Reshaping a Nanobody Interface Against a DUF4440 Protein

The target is a bacterial protein containing a DUF4440 domain. The site addressed here is built mostly from beta strands, with adjoining loops and a small contribution from a helix, and it mixes hydrophobic side chains with charged ones.

Target sequence: MKGNPAPAGDLYSKGDDVTLGNPFGPFAHGWKQVVETMEKAASYYRDGDAAGFENIAKRVTPELAYLVEVERLRSKVGGRSDVTPLALRVTTVFRPEDGLWKIVHRHADPITTTQPADSVLRR

Starting nanobody: EVQLVESGGGLVQPGRSLTLSCAASGFTISDLLLGWYRQAPGKQRELVAAIFDDSKFYADSVKGRFTISRDNAKNSIYLQMNSLRPEDTALYYCAAIDFSKQRQYWGQGTQVTVSS

Here is the predicted structure of the unmutated complex.
């Protein structure tokens, strides 16, 4: 049988130590919170399409891999009717589990351009 | 369509060598994590060797005996297995992992049996 792409959710570890930080909220910790966070984030996107990736850094070892990239998408976001390009800084960390590479951490944010210093203050 | 197809397995005596080949079609292997995994009966699948860019990685049990390589022009991945031992008996799988697209491609496996 040929290689089969796995659905995105199947690529995540289902362990207690999996984490996800998407652009819409605080980190999710553990598979239950990660699933809830992915489902909520999916509700914000409509008619989305991947536009590309720019690799910034990557490293692979037998026990762990990480990838730092800019992910580019086009999507309707937040109930808007127009498809808009967006870019996210993404770090993804992978670990082997039972012979399969699984995502154990993903962090994505939209800070792809230089920001004023006070952007770090709480609002 | 998308395929990884392993070949080169067989029955061999201890101390002999085999070369496994893995041909990819429907995608290009050049920027992917490429690997050989194995699974013996009743055991979990384990990583045997991996190659990413020019970096190669080996399980401790095969280091010094096995060599992973790739040929981007032939879109193929190889595993040279020297000094084979009975504990190397397993079903050997070729894999290609696209971390950016979060996709993994696996072959059907080729059996290697090392027995007197």

The structures and binding effects described here may be plausible, but all are computed and none is measured. Residues are numbered sequentially along each chain, without an antibody numbering scheme.

In the starting model, the binder's CDR2 lies along the target's Lys58, Val60, Thr61 and Pro62, while CDR3 reaches target residues including Phe53, Glu69, Phe94 and Trp101. Each mutant is compared with the working design, the best sequence up to that point.

The substitution F57A, in CDR2, is favored by the calculation. Alanine rests against the target's Val60, Thr61 and Pro62, as phenylalanine did. Elsewhere, binder Asp31 gains a salt bridge to target Lys58, binder Asp53 meets the same lysine, and binder Phe52 reaches target Arg59, although binder Phe99 leaves target Ala65. Removing the ring may let the neighboring residues settle closer. Ala57 enters the working design.

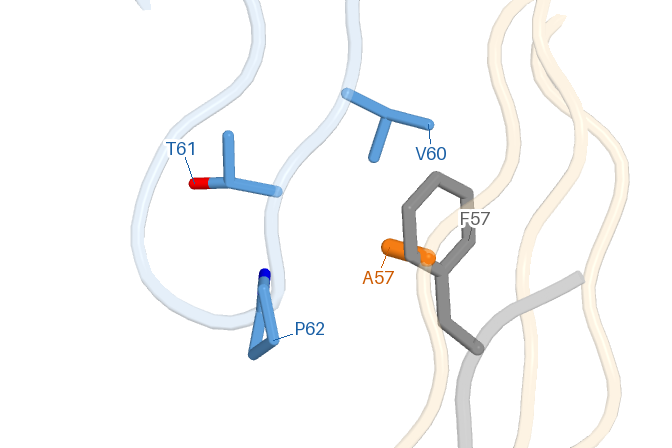
F57A, with the old side chain in gray, the new one in orange, and target Val60, Thr61 and Pro62 in blue. In every panel, a dashed line is a polar contact in that particular model; only those that persist from model to model count as bonds in the text.

R103I, in CDR3, is computed to be neutral. Arginine and isoleucine alike only graze the target's Leu11, so exchanging a charge for a hydrophobic group seems to have little to act on. The binder keeps Arg103.

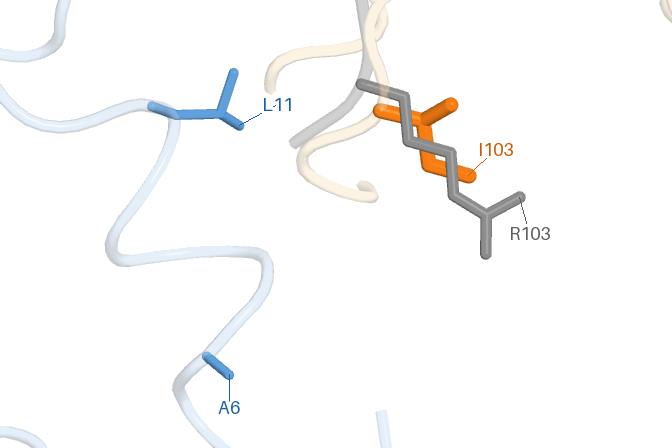
R103I beside target Ala6 and Leu11.

Also in CDR3, S100H is computed to be favorable. Serine contacts the target's Phe53 and hydrogen bonds to its Glu69. Histidine does both and also packs against the glutamate, suggesting that its polar ring fills the space better without sacrificing the bond. Next door, binder Phe99 trades contact with target Trp101 for target Leu67. His100 is carried forward.

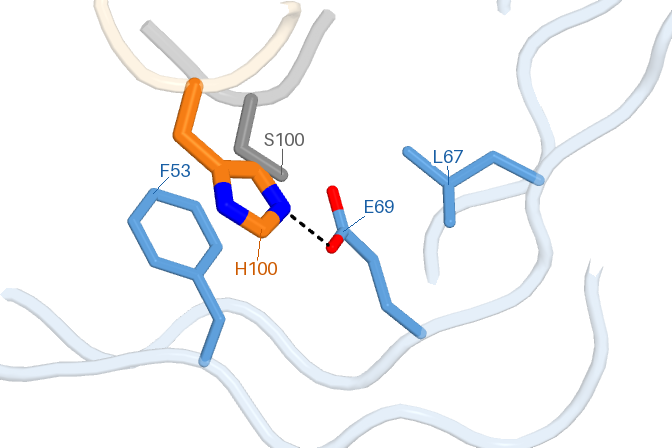
S100H with target Phe53, Leu67 and Glu69.

The calculation is indifferent to Q104D. This CDR3 glutamine touches target Leu11 and hydrogen bonds to the backbone of target Trp101, whereas the shorter aspartate makes no lasting contact. Those interactions apparently contribute little, and Gln104 stays in the working design.

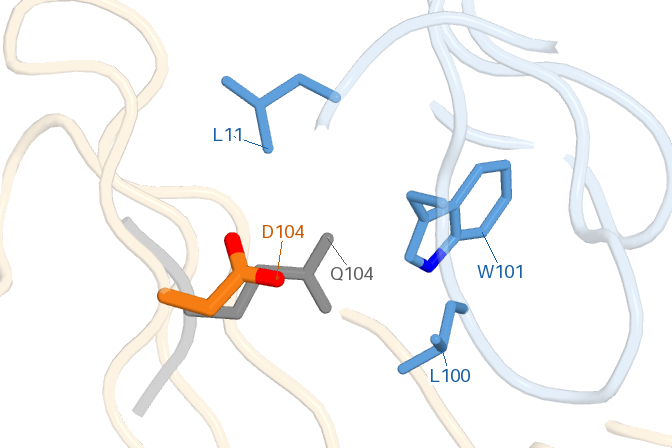
Q104D near target Leu11, Leu100 and Trp101.

The calculation favors F52W, in CDR2. Phenylalanine already lies against the target's Lys58, Arg59, Val60 and Leu67, and tryptophan extends that coverage to Ala65 and Tyr66. The broader ring plausibly suits a strand surface where even lysine and arginine offer nonpolar stems.

The surroundings shift too. Binder Leu47 meets target Pro62, binder Asp53 forms a salt bridge with target Lys58, and binder Phe99 returns from target Leu67 to Trp101. The binder's Tyr37 and Gln104 lose contact with target Gly99 and Leu11, respectively. Trp52 is retained.

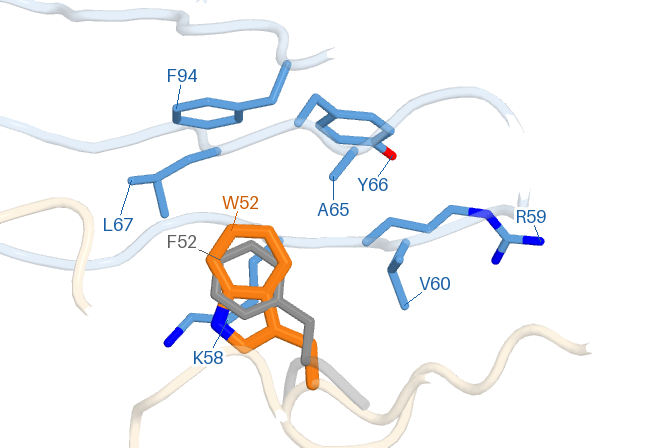
F52W against target Lys58, Arg59, Val60, Ala65, Tyr66 and Leu67.

A mutant combining K56I, Q102G and Q104S is computed to be neutral. Binder position 56, in CDR2, only brushes target Val60 with either side chain. In CDR3, Gly102 largely gives up the glutamine's contact with target Ala8 and Leu11, and Ser104 loses the hydrogen bond to the backbone of target Trp101. Binder Leu33 also leaves target Val60. These losses may be cheap, or opposing effects may cancel. None of the substitutions is adopted from this mutant.

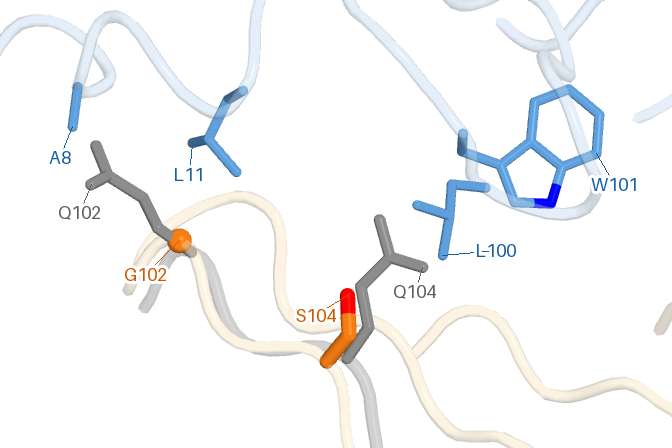
Q102G and Q104S with target Ala8, Leu11, Leu100 and Trp101.

H100R is disfavored by the calculation. Arginine keeps the contact with target Phe53 and forms a salt bridge with target Glu69, but it lacks histidine's packing against that glutamate and brings a positive charge near target Lys58. Repulsion and a poorer fit may outweigh the new ion pair, which is why a charge must be judged against all its neighbors. His100 remains.

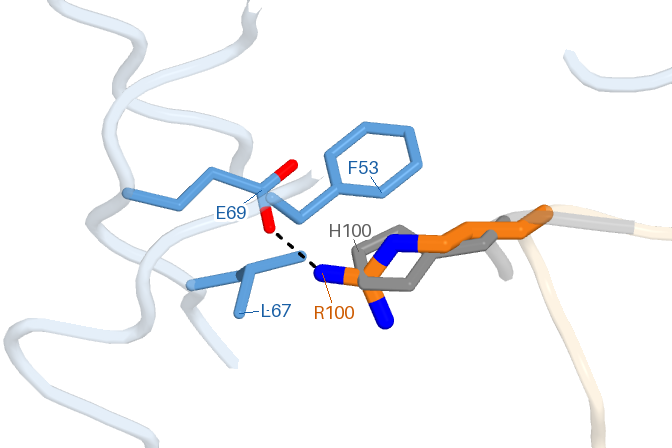
H100R with target Phe53, Leu67 and Glu69.

Together, K56I, I97N and Q102G are computed to be favorable. Binder Ile56 is as marginal to target Val60 as the lysine was. In CDR3, Asn97 gives up isoleucine's packing against target Trp101, and Gly102 withdraws from target Ala8 and only skims Leu11. The contacts do not explain the gain. I97N is the substitution absent from the earlier triple mutant, but that mutant also carried Q104S, so no single change can take the credit. All three join the working design.

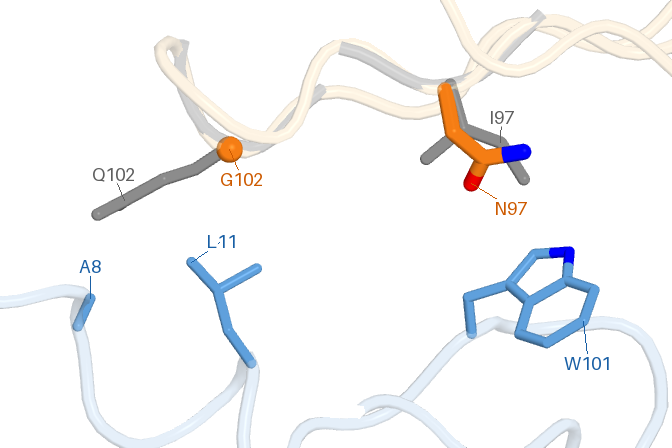
Q102G and I97N with target Ala8, Leu11 and Trp101.

Q104S on its own makes no appreciable difference to the calculation. In the current working design, Gln104 hydrogen bonds to the backbone of target Gly99 and lies against target Leu100. Serine loses the bond and scarcely reaches the leucine, again suggesting that this glutamine's contacts are dispensable. The working design is unchanged.

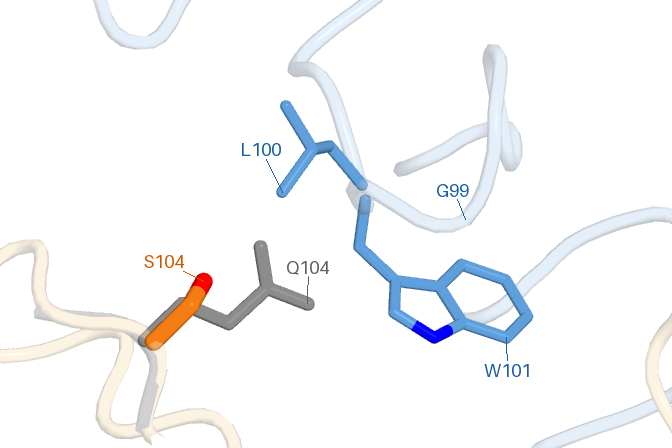
Q104S near target Gly99, Leu100 and Trp101.

L33Y, in CDR1, is computed to be strongly unfavorable. Leucine sits against the target's Val60 and Trp101. Tyrosine touches both and adds a hydrogen bond to the tryptophan, so the contacts alone do not account for the penalty. One possibility is that the longer, rigid ring fits poorly in a space suited to a compact aliphatic group. The binder keeps Leu33.

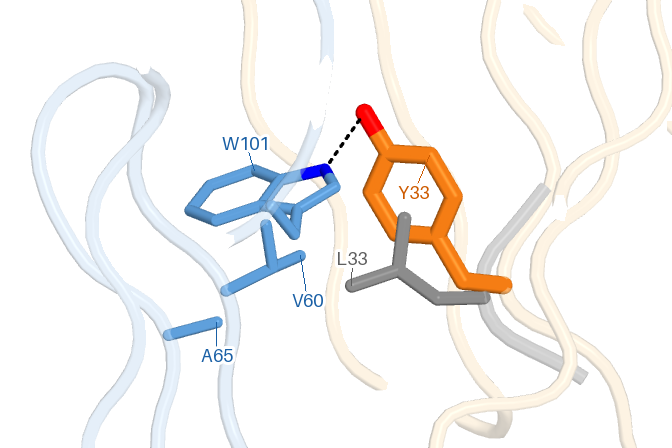
L33Y with target Val60, Ala65 and Trp101.

The calculation disfavors D53F, in the binder's CDR2. Both side chains lie against target Lys58, but only aspartate complements its positive charge. Losing that attraction is a likely cause, even though the pair forms no salt bridge in the current working design. Asp53 stays.

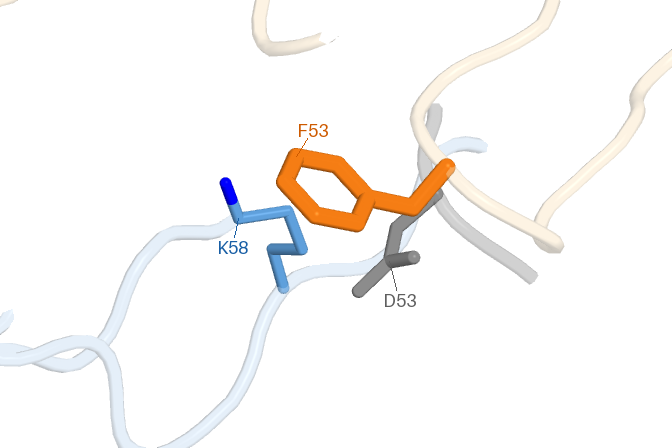
D53F beside target Lys58.

D31G, in CDR1, is neither favored nor disfavored by the calculation. Binder Asp31 earlier formed a salt bridge with target Lys58, but by now it makes only glancing contact, as does glycine. There seems to be little left to lose, and the substitution is not adopted.

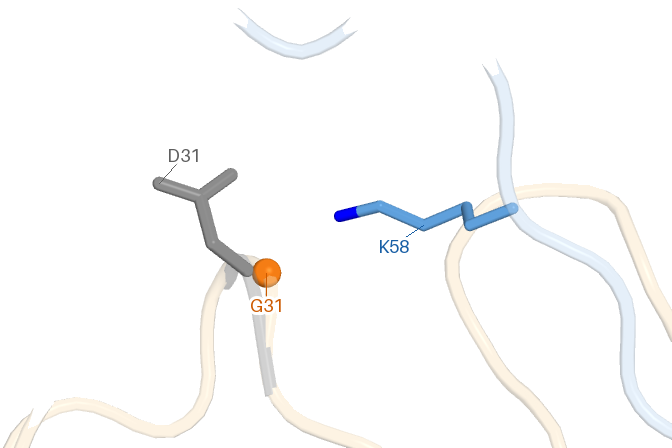
D31G beside target Lys58.

The CDR2 mutant carrying W52Q, D53Q and A57V is strongly disfavored by the calculation. The residues it replaces cover the target from Lys58 to Pro62 and from Ala65 to Leu67. The mutant cannot be placed reliably on the target, so its contacts are unknown. Loss of the aromatic ring, loss of the negative charge and a branched side chain at position 57 could each contribute. It is set aside.

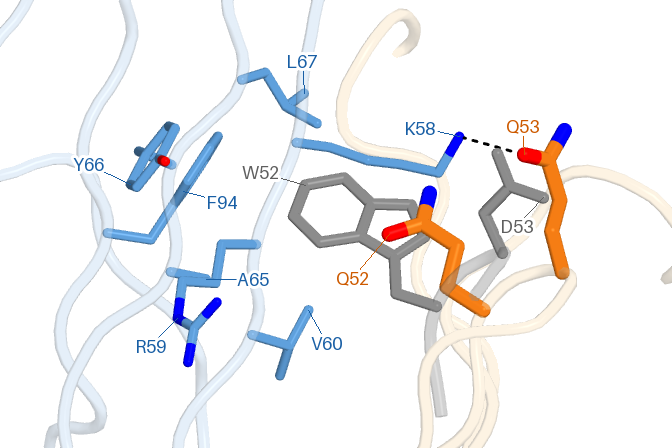
W52Q and D53Q with target Lys58, Arg59, Val60, Ala65, Tyr66 and Leu67.

H100S, a return to the starting residue, is computed to be unfavorable. Serine still touches target Phe53, but in this background it neither packs against target Glu69 nor hydrogen bonds to it. This supports the inference that histidine has a suitable reach and polarity to engage both residues, and His100 is kept.

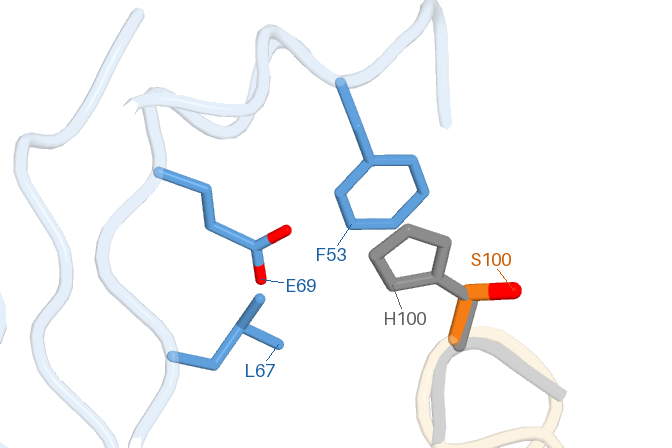
H100S with target Phe53, Leu67 and Glu69.

The calculation strongly disfavors W52D. Aspartate forms a salt bridge with target Lys58 but abandons the rest of the surface under the tryptophan. The binder's Ala50, Asp53 and Ser55 also lose their packing against target Val60, Lys58 and Arg59, respectively. New contacts from binder Asn97 to target Trp101 and from binder Phe99 to target Leu67 do not compensate. An ion pair appears to be a poor replacement for broad packing here, and Trp52 remains.

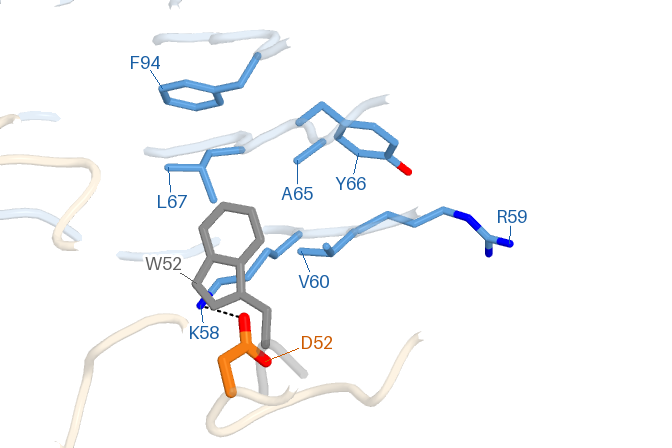
W52D with target Lys58, Arg59, Val60, Ala65, Tyr66 and Leu67.

Q104F is computed to be neutral. Phenylalanine gives up the hydrogen bond to the backbone of target Gly99, keeps the contact with target Leu100 and reaches target Leu11. The binder's Asn97 and Arg103 also gain contact with target Trp101 and Pro5, respectively. Added packing in this region seems to matter no more than lost packing did, so Gln104 stays.

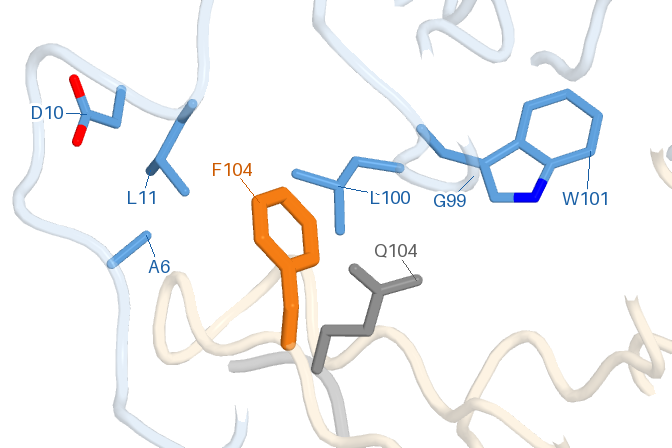
Q104F among target Leu11, Gly99, Leu100 and Trp101.

W52G is computed to be strongly unfavorable. With no side chain, glycine leaves only a faint contact with target Val60. Binder Leu47 parts from target Pro62 and binder His100 loses its packing against target Glu69, although binder Ser30 gains a backbone hydrogen bond to target Lys58. Such widespread changes suggest that the ring helps seat the whole nanobody. The working design keeps Trp52.

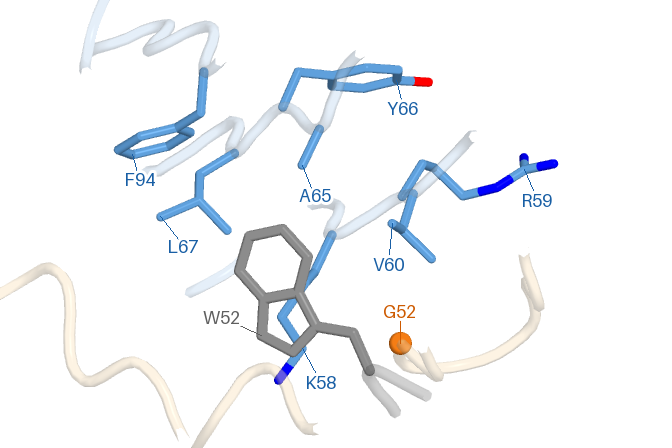
W52G with target Lys58, Arg59, Val60, Ala65, Tyr66 and Leu67.

Q104D, repeated in the present background, leaves the computed outcome about the same. Aspartate loses the hydrogen bond to the backbone of target Gly99 and hardly meets target Leu100. As with the other substitutions at this position, the altered contacts seem to carry little weight, and the change is not kept.

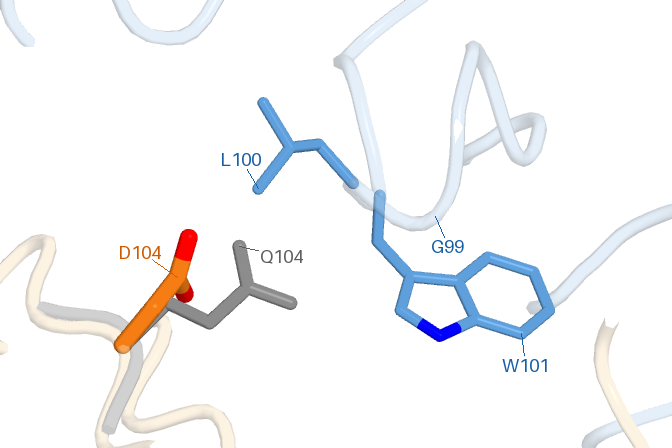
Q104D near target Gly99, Leu100 and Trp101.

The best design overall carries F52W, K56I, F57A, I97N, S100H and Q102G. The calculation strongly favors it over the starting nanobody, and its interface is predicted with confidence.

Final nanobody: EVQLVESGGGLVQPGRSLTLSCAASGFTISDLLLGWYRQAPGKQRELVAAIWDDSIAYADSVKGRFTISRDNAKNSIYLQMNSLRPEDTALYYCAANDFHKGRQYWGQGTQVTVSS

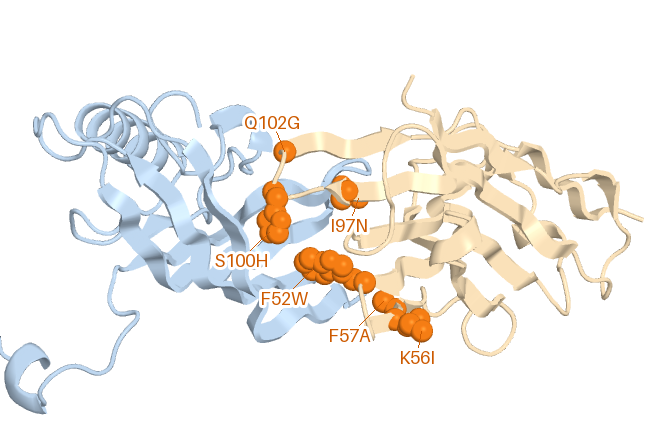
The final complex, with the target in pale blue, the binder in pale orange, and side chains that differ from the start as orange spheres.

Against this target, the predictions favor a large aromatic side chain at binder position 52, with tryptophan spanning target Lys58 to Val60 and Ala65 to Leu67. Around it they prefer a small residue at 57, an acidic one at 53 beside target Lys58, and leucine over tyrosine at 33, against target Val60 and Trp101. At binder position 100 they favor histidine, which engages both Phe53 and Glu69 of the target. The binder's Tyr37 and Phe99 also meet target Trp101, though alternatives to them are untested. Ile56, Asn97 and Gly102 in the binder are supported only as a group, while positions 31, 103 and 104 tolerate the substitutions tried.

The predictions argue against removing the ring at binder position 52, putting tyrosine at 33, replacing the acid at 53 with phenylalanine, or using serine or arginine at 100. On this surface they favor side chains that fit the local shape and charge, and a new hydrogen bond or salt bridge is not enough by itself.